Biochemist: The target is a bacterial MIP18 family-like domain-containing protein: MTREEVYQAIEKVEHPEIAATLVELGMILDISVQGQTATVAMALPTLGIPEMVQVALSDSLRQPIENLGLKMEVEFFEMTDQAKNNFFQMAQARWKGSI

The starting nanobody, numbered sequentially, is: QVQLVESGGGSVQAGGSLRLSCVASGDISNINGMGWFRQAPGKEREGVAALNTRSGSTYYADSVKGRFTVSLDNAKNTVYLQMNSLKPEDTALYYCAAEVLLSATPKRIRVRVYWGQGTQVTVSA

Predicted starting complex, target first:
């Protein structure tokens, strides 16, 4: 499996609570594949988010990546200030609400 | 490797209670969070309740606040979900999840998430 094949598998995955893809939100920084493991580098507005949110974000990518026969690992990075501003503008405009 | 085994699911009438258990085993020393997710037929998996295993801080979905309580027994590496005042809408397959910290710096954390097989909860009217 190549980096591009993993990207194609996840590029349309939406945020659980925002009507936008993780790519549109600037949350996917990089993908690497070594052996049978795909590592996704994700950017977050803060690294102090609750563990449940971290788990939910990784779960959104899990099925597409596992369907390629790969294990998934995730690295989280804090967004730059510019990326945070773009993220919050999109999140506010596209919030899915309580369903 | 971390293995998670859920138990305590079953059938109950609306207004009843159930307690779910999830036992973690294997390389469990770096678990930094444990919690419960659920998936009803035709719906996406959603978070229900979780806790930070070091600080004890808890999180609950709005739909279960005041009815469900998550707790941890560190000596047994077991997380519980006490579910009171159950409603038919709580019917779902309930999964335990554990977040294992692989590495952390001030700007970067690396984690892996493990899932149990799920335990069925059915609430009849």
């Amino acid at each position: 499996m190549t980096r591009e094949e993993v990207y194609q598998a996840i590029e349309k995955v939406e945020h659980p609570e925002i009507a936008a893809t993780l790519v549109e939100l600037g949350m996917i920084l990089d993908i690497s594949v070594q052996g049978q493991t795909a590592t996704v580098a994700m950017a977050l507005p803060t690294l102090g988010i609750p563990e449940m949110v971290q788990v939910a974000l990784s779960d959104s990518l899990r099925q597409p990546i596992e369907n390629l026969g790969l294990k998934m690992e995730v690295e989280f990075f804090e967004m730059t200030d510019q990326a945070k501003n773009n993220f919050f503008q999109m999140a506010q405009a596209r919030w899915k609400g309580s369903i | 490797q971390v293995q998670l085994v859920e138990s305590g699911g079953g059938s109950v009438q609306a207004g009843g209670s159930l307690r779910l258990s999830c036992v973690a085993s294997g390389d469990i020393s770096n678990i930094n969070g444990m919690g419960w997710f659920r998936q009803a037929p035709g719906k996406e998996r959603e978070g229900v309740a979780a806790l930070n295993t070091r600080s004890g801080s808890t999180y609950y979905a709005d739909s279960v606040k005041g009815r469900f309580t998550v707790s941890l027994d560190n000596a047994k590496n077991t997380v519980y979900l006490q579910m009171n005042s159950l409603k038919p809408e709580d019917t779902a397959l309930y999964y335990c999840a554990a977040e294992v910290l692989l590495s952390a710096t001030p700007k970067r954390i690396r984690v892996r998430v493990y899932w149990g097989q799920g335990t069925q909860v059915t609430v009849s009217a």

Structural biologist: Every structure and binding outcome here is computed rather than measured.

Biochemist: Is this binder improved by I109E?

Structural biologist: It appears not; predicted binding worsens. Ile109, in the binder's CDR3, rests against target Phe76 and pairs with its backbone. Glutamate leaves no reliable pose, plausibly because a charge suits that hydrophobic spot poorly. The starting design remains the template.

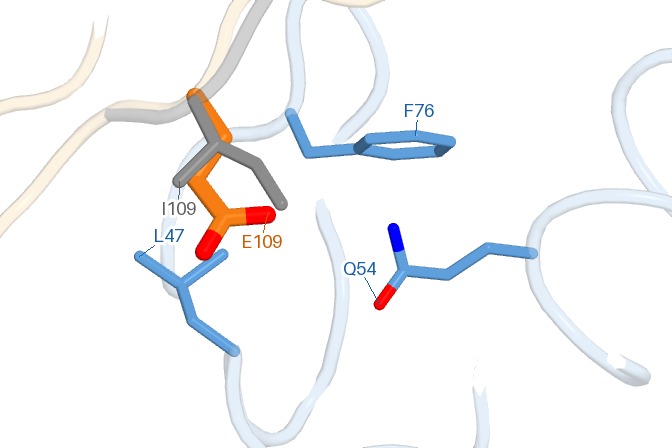
I109E near target Leu47, Gln54 and Phe76, with the old side chain gray, the new one orange and target residues blue. The close-ups each come from a single predicted structure, whose polar contacts are dashed; the text counts only contacts that most of the models share.

Biochemist: What is expected of N52S+A97P+I109L+R110P?

Structural biologist: Binding is likely much impaired, with no dependable pose. In the template, binder Asn52 hydrogen-bonds to target Glu51, and binder Arg110 forms a salt bridge with target Glu73. Prolines might also distort CDR3, but no substitution can be blamed individually.

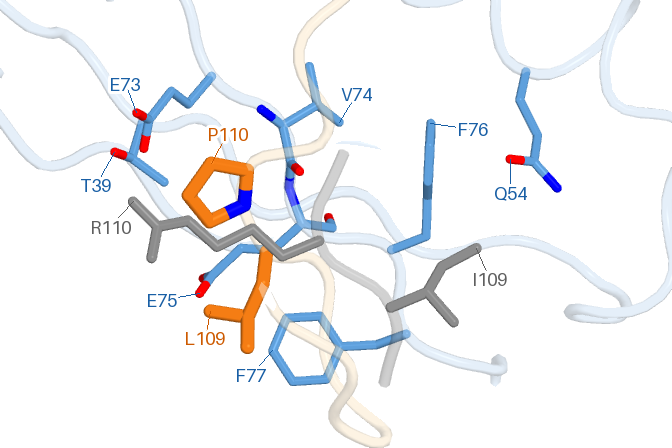
I109L and R110P, overlaid on the template's pose, near target Glu73, Glu75 and Phe76.

Biochemist: Does N52Q+Y59L+V111T+R112S do anything to binding?

Structural biologist: Yes, it is predicted to weaken it, and the pose becomes uncertain. Binder Tyr59 normally touches target Met52, while binder Val111 lies against target Phe76 and binder Arg112 pairs with target Glu73. Disturbing hydrophobic and charged contacts together may be too costly.

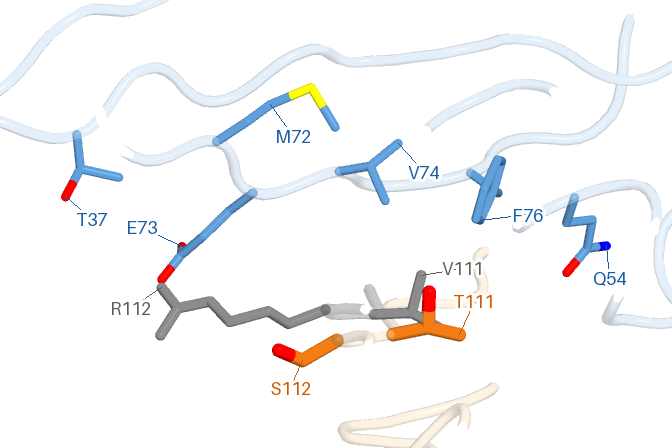
V111T and R112S near target Glu73, Val74 and Phe76.

Biochemist: Does R110L+V111L+R112L+V113M help?

Structural biologist: It appears not; predicted binding falls sharply, with no convincing placement. This CDR3 stretch runs along a target strand, and leucines cannot replace the arginines' salt bridges to its Glu73.

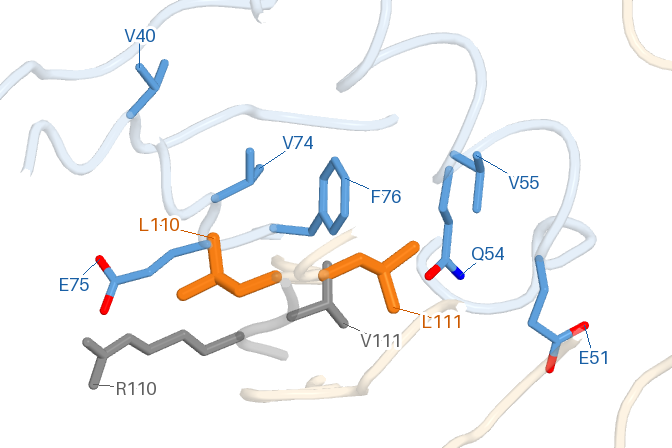
V111L and R110L, overlaid on the template's pose, near target Val74, Glu75 and Phe76.

Biochemist: How should E99Q+V113E compare with the template?

Structural biologist: Binding is likely improved, and this becomes the template. Both CDR3 positions keep touching the target helix at Val55. Binder Gln99 now hydrogen-bonds to target Gln54 and reaches Glu51, where shedding a negative charge probably helps. Binder Glu113 adds a hydrogen bond to target Ser58, and binder Lys107 gains a backbone hydrogen bond and salt bridge with target Glu78.

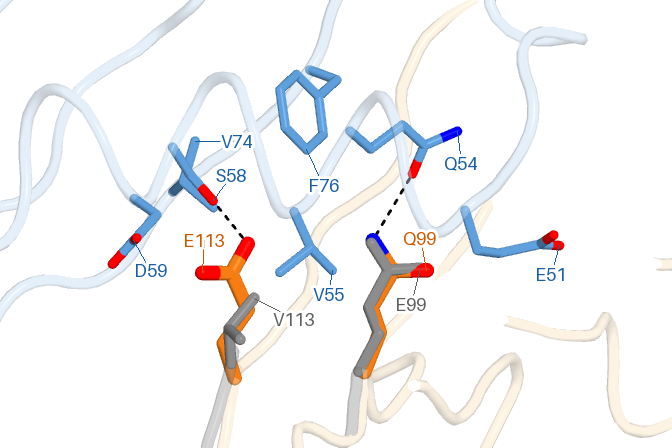
E99Q and V113E near target Glu51, Gln54, Val55 and Ser58.

Biochemist: Does R108N+R112K make any difference?

Structural biologist: Yes, modelled binding is much weaker, and no clear pose emerges. Binder Arg108 pairs with target Glu75 and lies against Phe77, while binder Arg112 pairs with target Glu73. Asparagine lacks the charge and reach, and lysine may be an imperfect substitute.

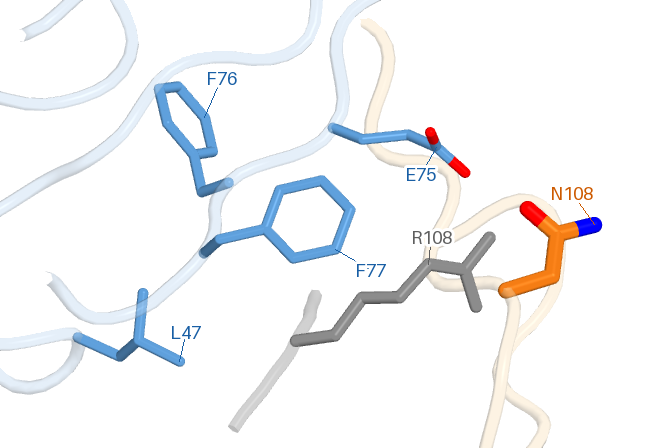
R108N, overlaid on the template's pose, near target Glu75 and Phe77.

Biochemist: Is N32D+I109L an improvement?

Structural biologist: It appears so in the prediction, and both carry forward. Binder Leu109 keeps the backbone bond to target Phe76, while its side chain now meets target Leu47, a suitable hydrophobic partner. Asp32 in CDR1 still touches target Glu51 but brings a like charge close, so the contacts suggest no benefit there.

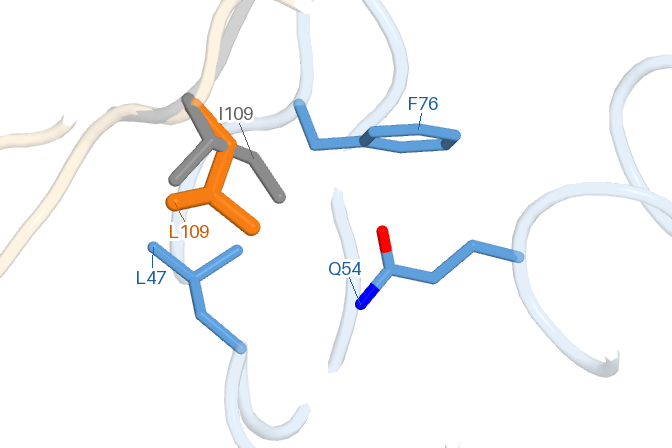
I109L near target Leu47 and Phe76.

Biochemist: What is the outlook for D32E+A98I?

Structural biologist: Binding is likely far poorer. Binder Glu32 keeps the same uneasy proximity to target Glu51, and binder Ile98 loses alanine's faint contact with target Met52. These small differences do not explain so large a drop.

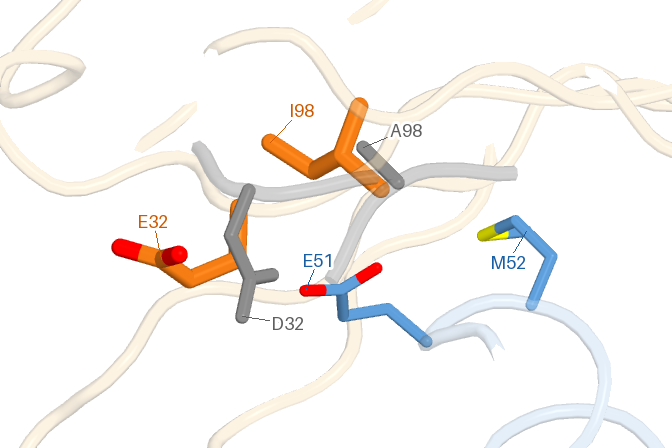
D32E and A98I near target Glu51 and Met52.

Biochemist: Does V111I affect binding at all?

Structural biologist: Yes, it greatly weakens predicted binding and leaves the pose unresolved. Binder Val111 sits against target Phe76, and isoleucine adds just one carbon, so the space there is probably very restricted.

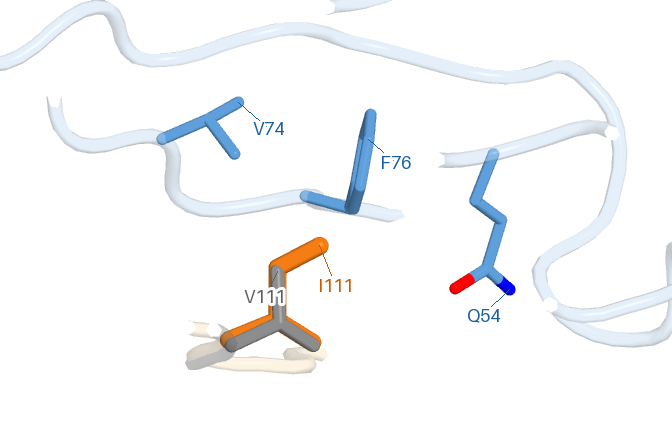
V111I near target Gln54, Val74 and Phe76.

Biochemist: Does the binder benefit from Y59N+R110D?

Structural biologist: It appears not; computed binding is much worse, without a trustworthy pose. Binder Tyr59 has no persistent contact in this template, but binder Arg110 lies against target Glu75. Aspartate there would plausibly be repelled by the acidic strand.

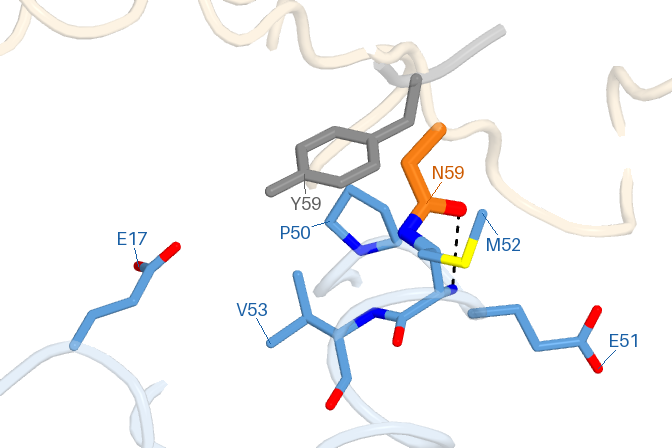
Y59N near target Pro50, Glu51 and Met52.

Biochemist: What do you expect from G33V+Q99R+L109I+E113V?

Structural biologist: Binding is likely impaired, and the pose shifts. Binder Val33 touches target Glu51, while binder Arg99 and Ile109 preserve their predecessors' contacts. Binder Val113, however, loses the hydrogen bond to target Ser58 and a salt bridge that glutamate makes with target Arg62 in this template. That may outweigh new framework contacts with target Met52 and Asp59.

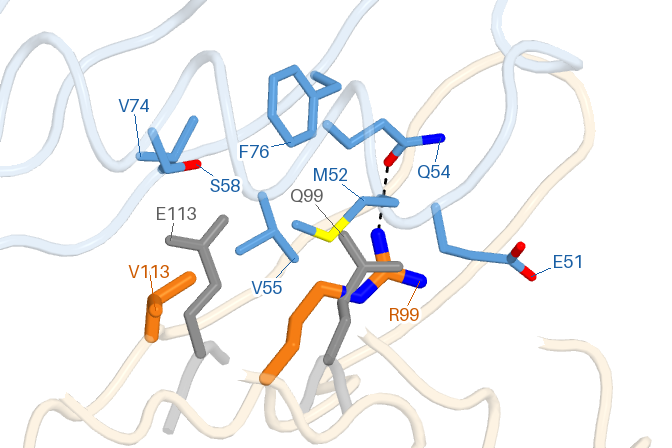
Q99R and E113V near target Glu51, Gln54, Val55 and Ser58.

Biochemist: Does M34L+P106G+K107G+E113I alter binding?

Structural biologist: Yes, it is expected to weaken it severely, and no pose is well supported. Binder Met34 and Pro106 only graze the target, while binder Lys107 bonds to the backbone of target Glu78. Isoleucine at binder position 113 cannot supply the polar bonds to target Ser58 and Arg62, a possible cause.

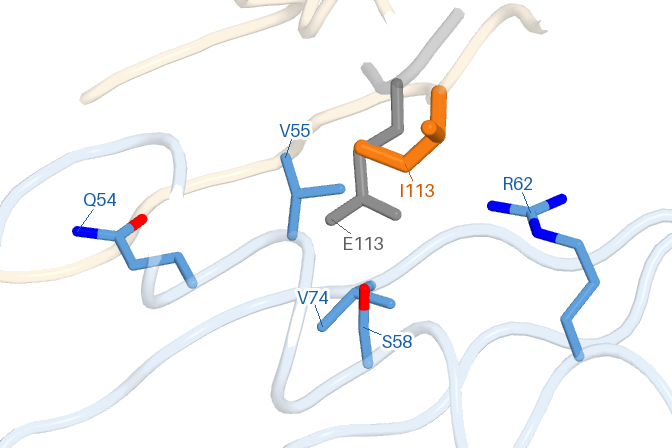
E113I near target Val55, Ser58 and Arg62.

Biochemist: Is the binder improved by Q99R alone?

Structural biologist: It appears so; predicted binding strengthens, giving a new template. Binder Arg99 retains the contacts with target Glu51 and Val55 and the hydrogen bond to Gln54. Its positive charge probably suits Glu51, although no salt bridge is seen. Binder Phe37, Tyr59 and Arg112 also gain contact with target Met52, Pro50 and Glu73, respectively. The earlier loss with this arginine therefore probably came from its companion substitutions.

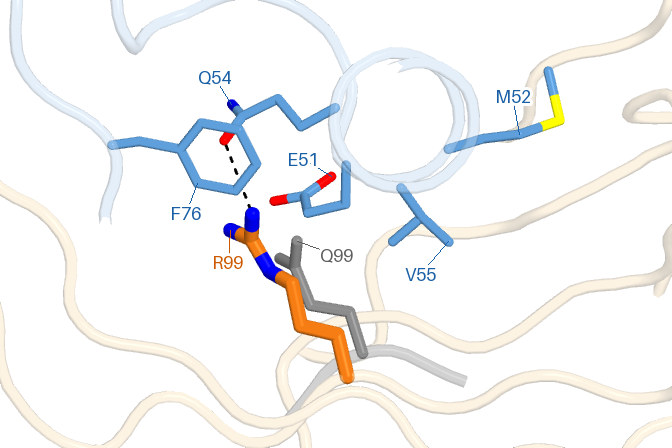
Q99R near target Glu51, Gln54 and Val55.

Biochemist: How is R99Y+P106I+R108L+R110G expected to fare?

Structural biologist: Binding is likely much impaired, with no credible pose. The binder gives up Arg99 beside target Glu51, along with the salt bridges from Arg108 and Arg110 to target Glu75. So much lost positive charge probably matters on this acidic surface.

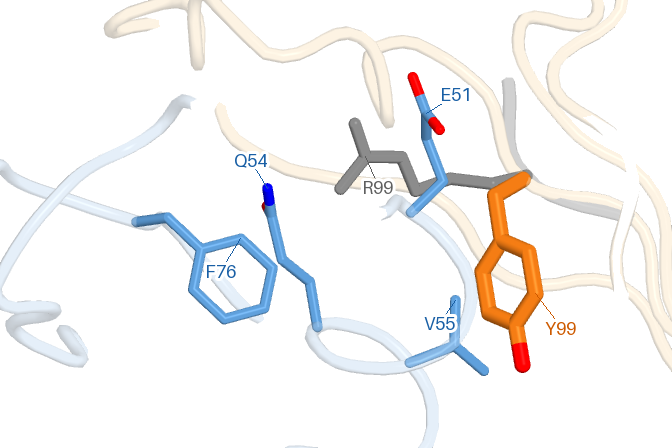
R99Y, overlaid on the template's pose, near target Glu51, Gln54 and Val55.

Biochemist: Does L109V+E113Y have any effect?

Structural biologist: Yes, predicted binding drops steeply, and the placement is unreliable. Valine at binder position 109 may be too short to reach target Leu47, and tyrosine at 113 cannot form the salt bridge with target Arg62.

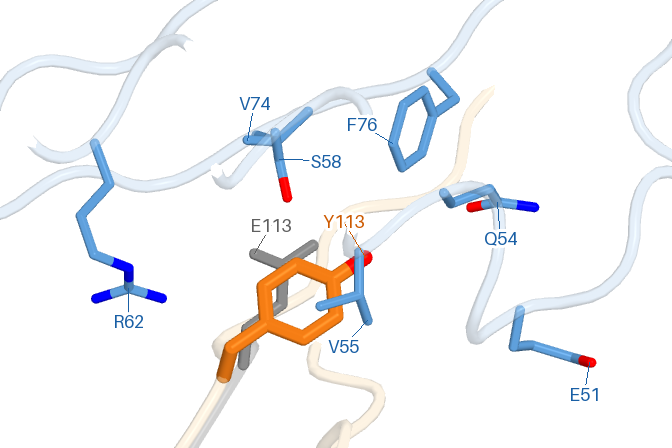
E113Y near target Val55, Ser58 and Arg62.

Biochemist: Does G33F+S55D+Y59F+K107G make a better binder?

Structural biologist: It appears so by prediction, and this becomes the template. Where glycine made no lasting contact, binder Phe33 covers target Glu51, Met52 and Val55. Binder Phe59 meets target Met52 instead of Pro50, and binder Asp55 has no steady partner. Binder Gly107 gives up the salt bridge to target Glu78 but keeps the backbone bond, while binder Leu109 trades target Leu47 for Phe76. The aromatic cover is an appealing explanation, though no design isolates it.

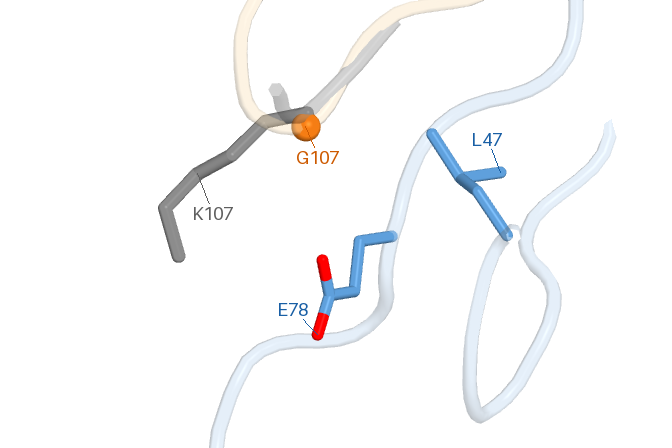
K107G near target Leu47 and Glu78.

Biochemist: What is the forecast for R108K+R110Y?

Structural biologist: Binding is likely far weaker, and the pose is indeterminate. Both binder arginines lie against target Glu75, with Arg108 forming a salt bridge and touching target Phe77. Lysine keeps the charge but lacks arginine's flat, hydrogen-bonding tip, and tyrosine is neutral. Either could matter.

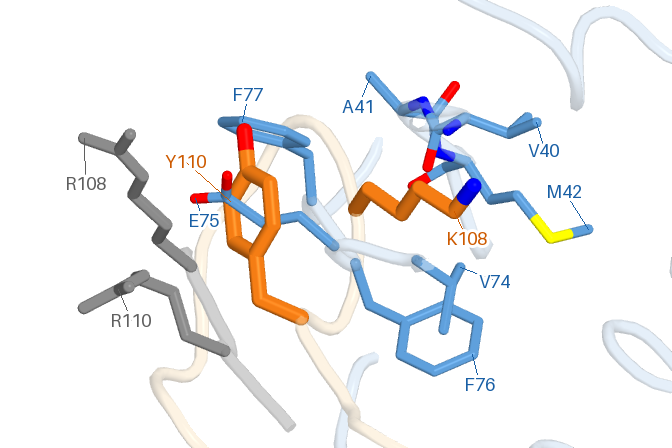
R108K and R110Y, overlaid on the template's pose, near target Glu75 and Phe77.

Biochemist: Does F59S+E113Q change binding?

Structural biologist: Yes, it weakens it greatly in the model. Binder Ser59 only brushes target Met52. Binder Gln113 still hydrogen-bonds to target Ser58 but loses the salt bridge to Arg62. Both losses probably count, despite a regained backbone bond between binder Val111 and target Val74.

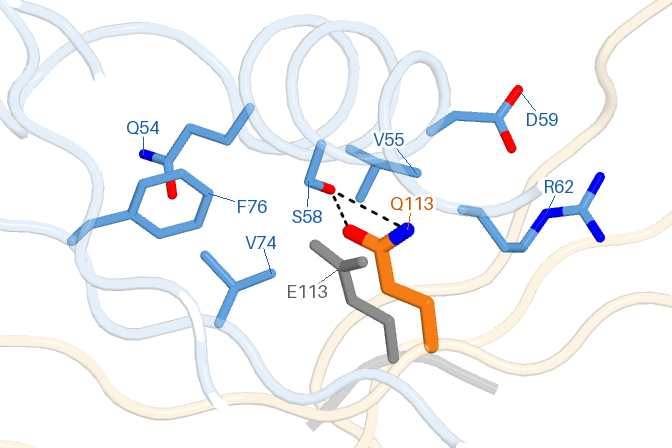
E113Q near target Val55, Ser58 and Arg62.

Biochemist: Is the binder improved by V111W?

Structural biologist: It appears not; predicted binding is far worse. Binder Trp111 reaches target Gln54 and Val74 as well as Phe76, but binder Trp115 loses touch with target Val55, and binder Arg108 sits less closely against target Glu75. As with isoleucine, the extra bulk probably fits poorly, here unsettling neighboring contacts.

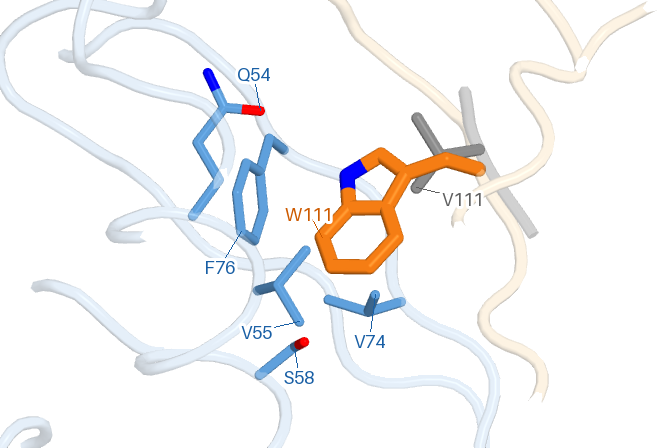
V111W near target Gln54, Val74 and Phe76.

Biochemist: Which design is best overall?

Structural biologist: The template carrying N32D+G33F+S55D+Y59F+E99R+K107G+I109L+V113E. It has a confidently modelled interface and is predicted to bind far better than the start: QVQLVESGGGSVQAGGSLRLSCVASGDISNIDFMGWFRQAPGKEREGVAALNTRDGSTFYADSVKGRFTVSLDNAKNTVYLQMNSLKPEDTALYYCAARVLLSATPGRLRVREYWGQGTQVTVSA

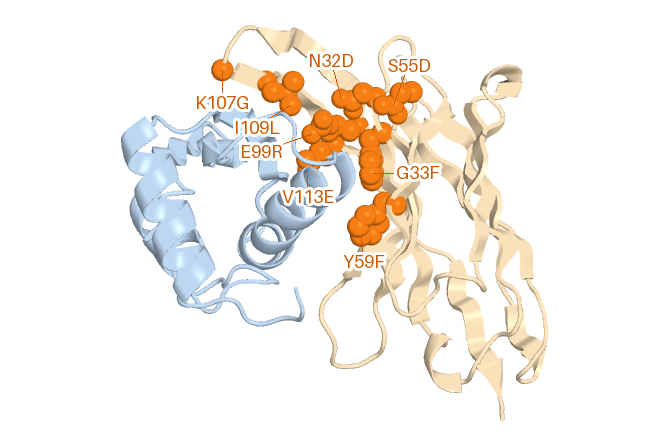
The final complex, with the target pale blue, the binder pale orange and side chains that differ from the start as orange spheres.

Biochemist: What does this target want from a binder?

Structural biologist: The predictions favor a CDR3 that runs along the target's Glu73 to Glu78 strand, with backbone bonds from binder positions 107 and 109. They favor binder arginines at 108, 110 and 112 facing the strand's glutamates, alternating with hydrophobic residues against target Phe76: leucine at 109 and a compact valine at 111.

On the target helix, they favor binder Arg99 and Asn52 near Glu51, and binder Phe33, Phe37, Phe59 and Trp115 over the Met52 and Val55 patch. Binder Glu113 complements target Ser58 and Arg62, while framework Arg45 pairs with target Asp59.

They argue against an acid at binder position 109, extra bulk at 111, removing the charge at 113, and replacing the CDR3 arginines. The first two rest on single substitutions; the others are inferred from combinations.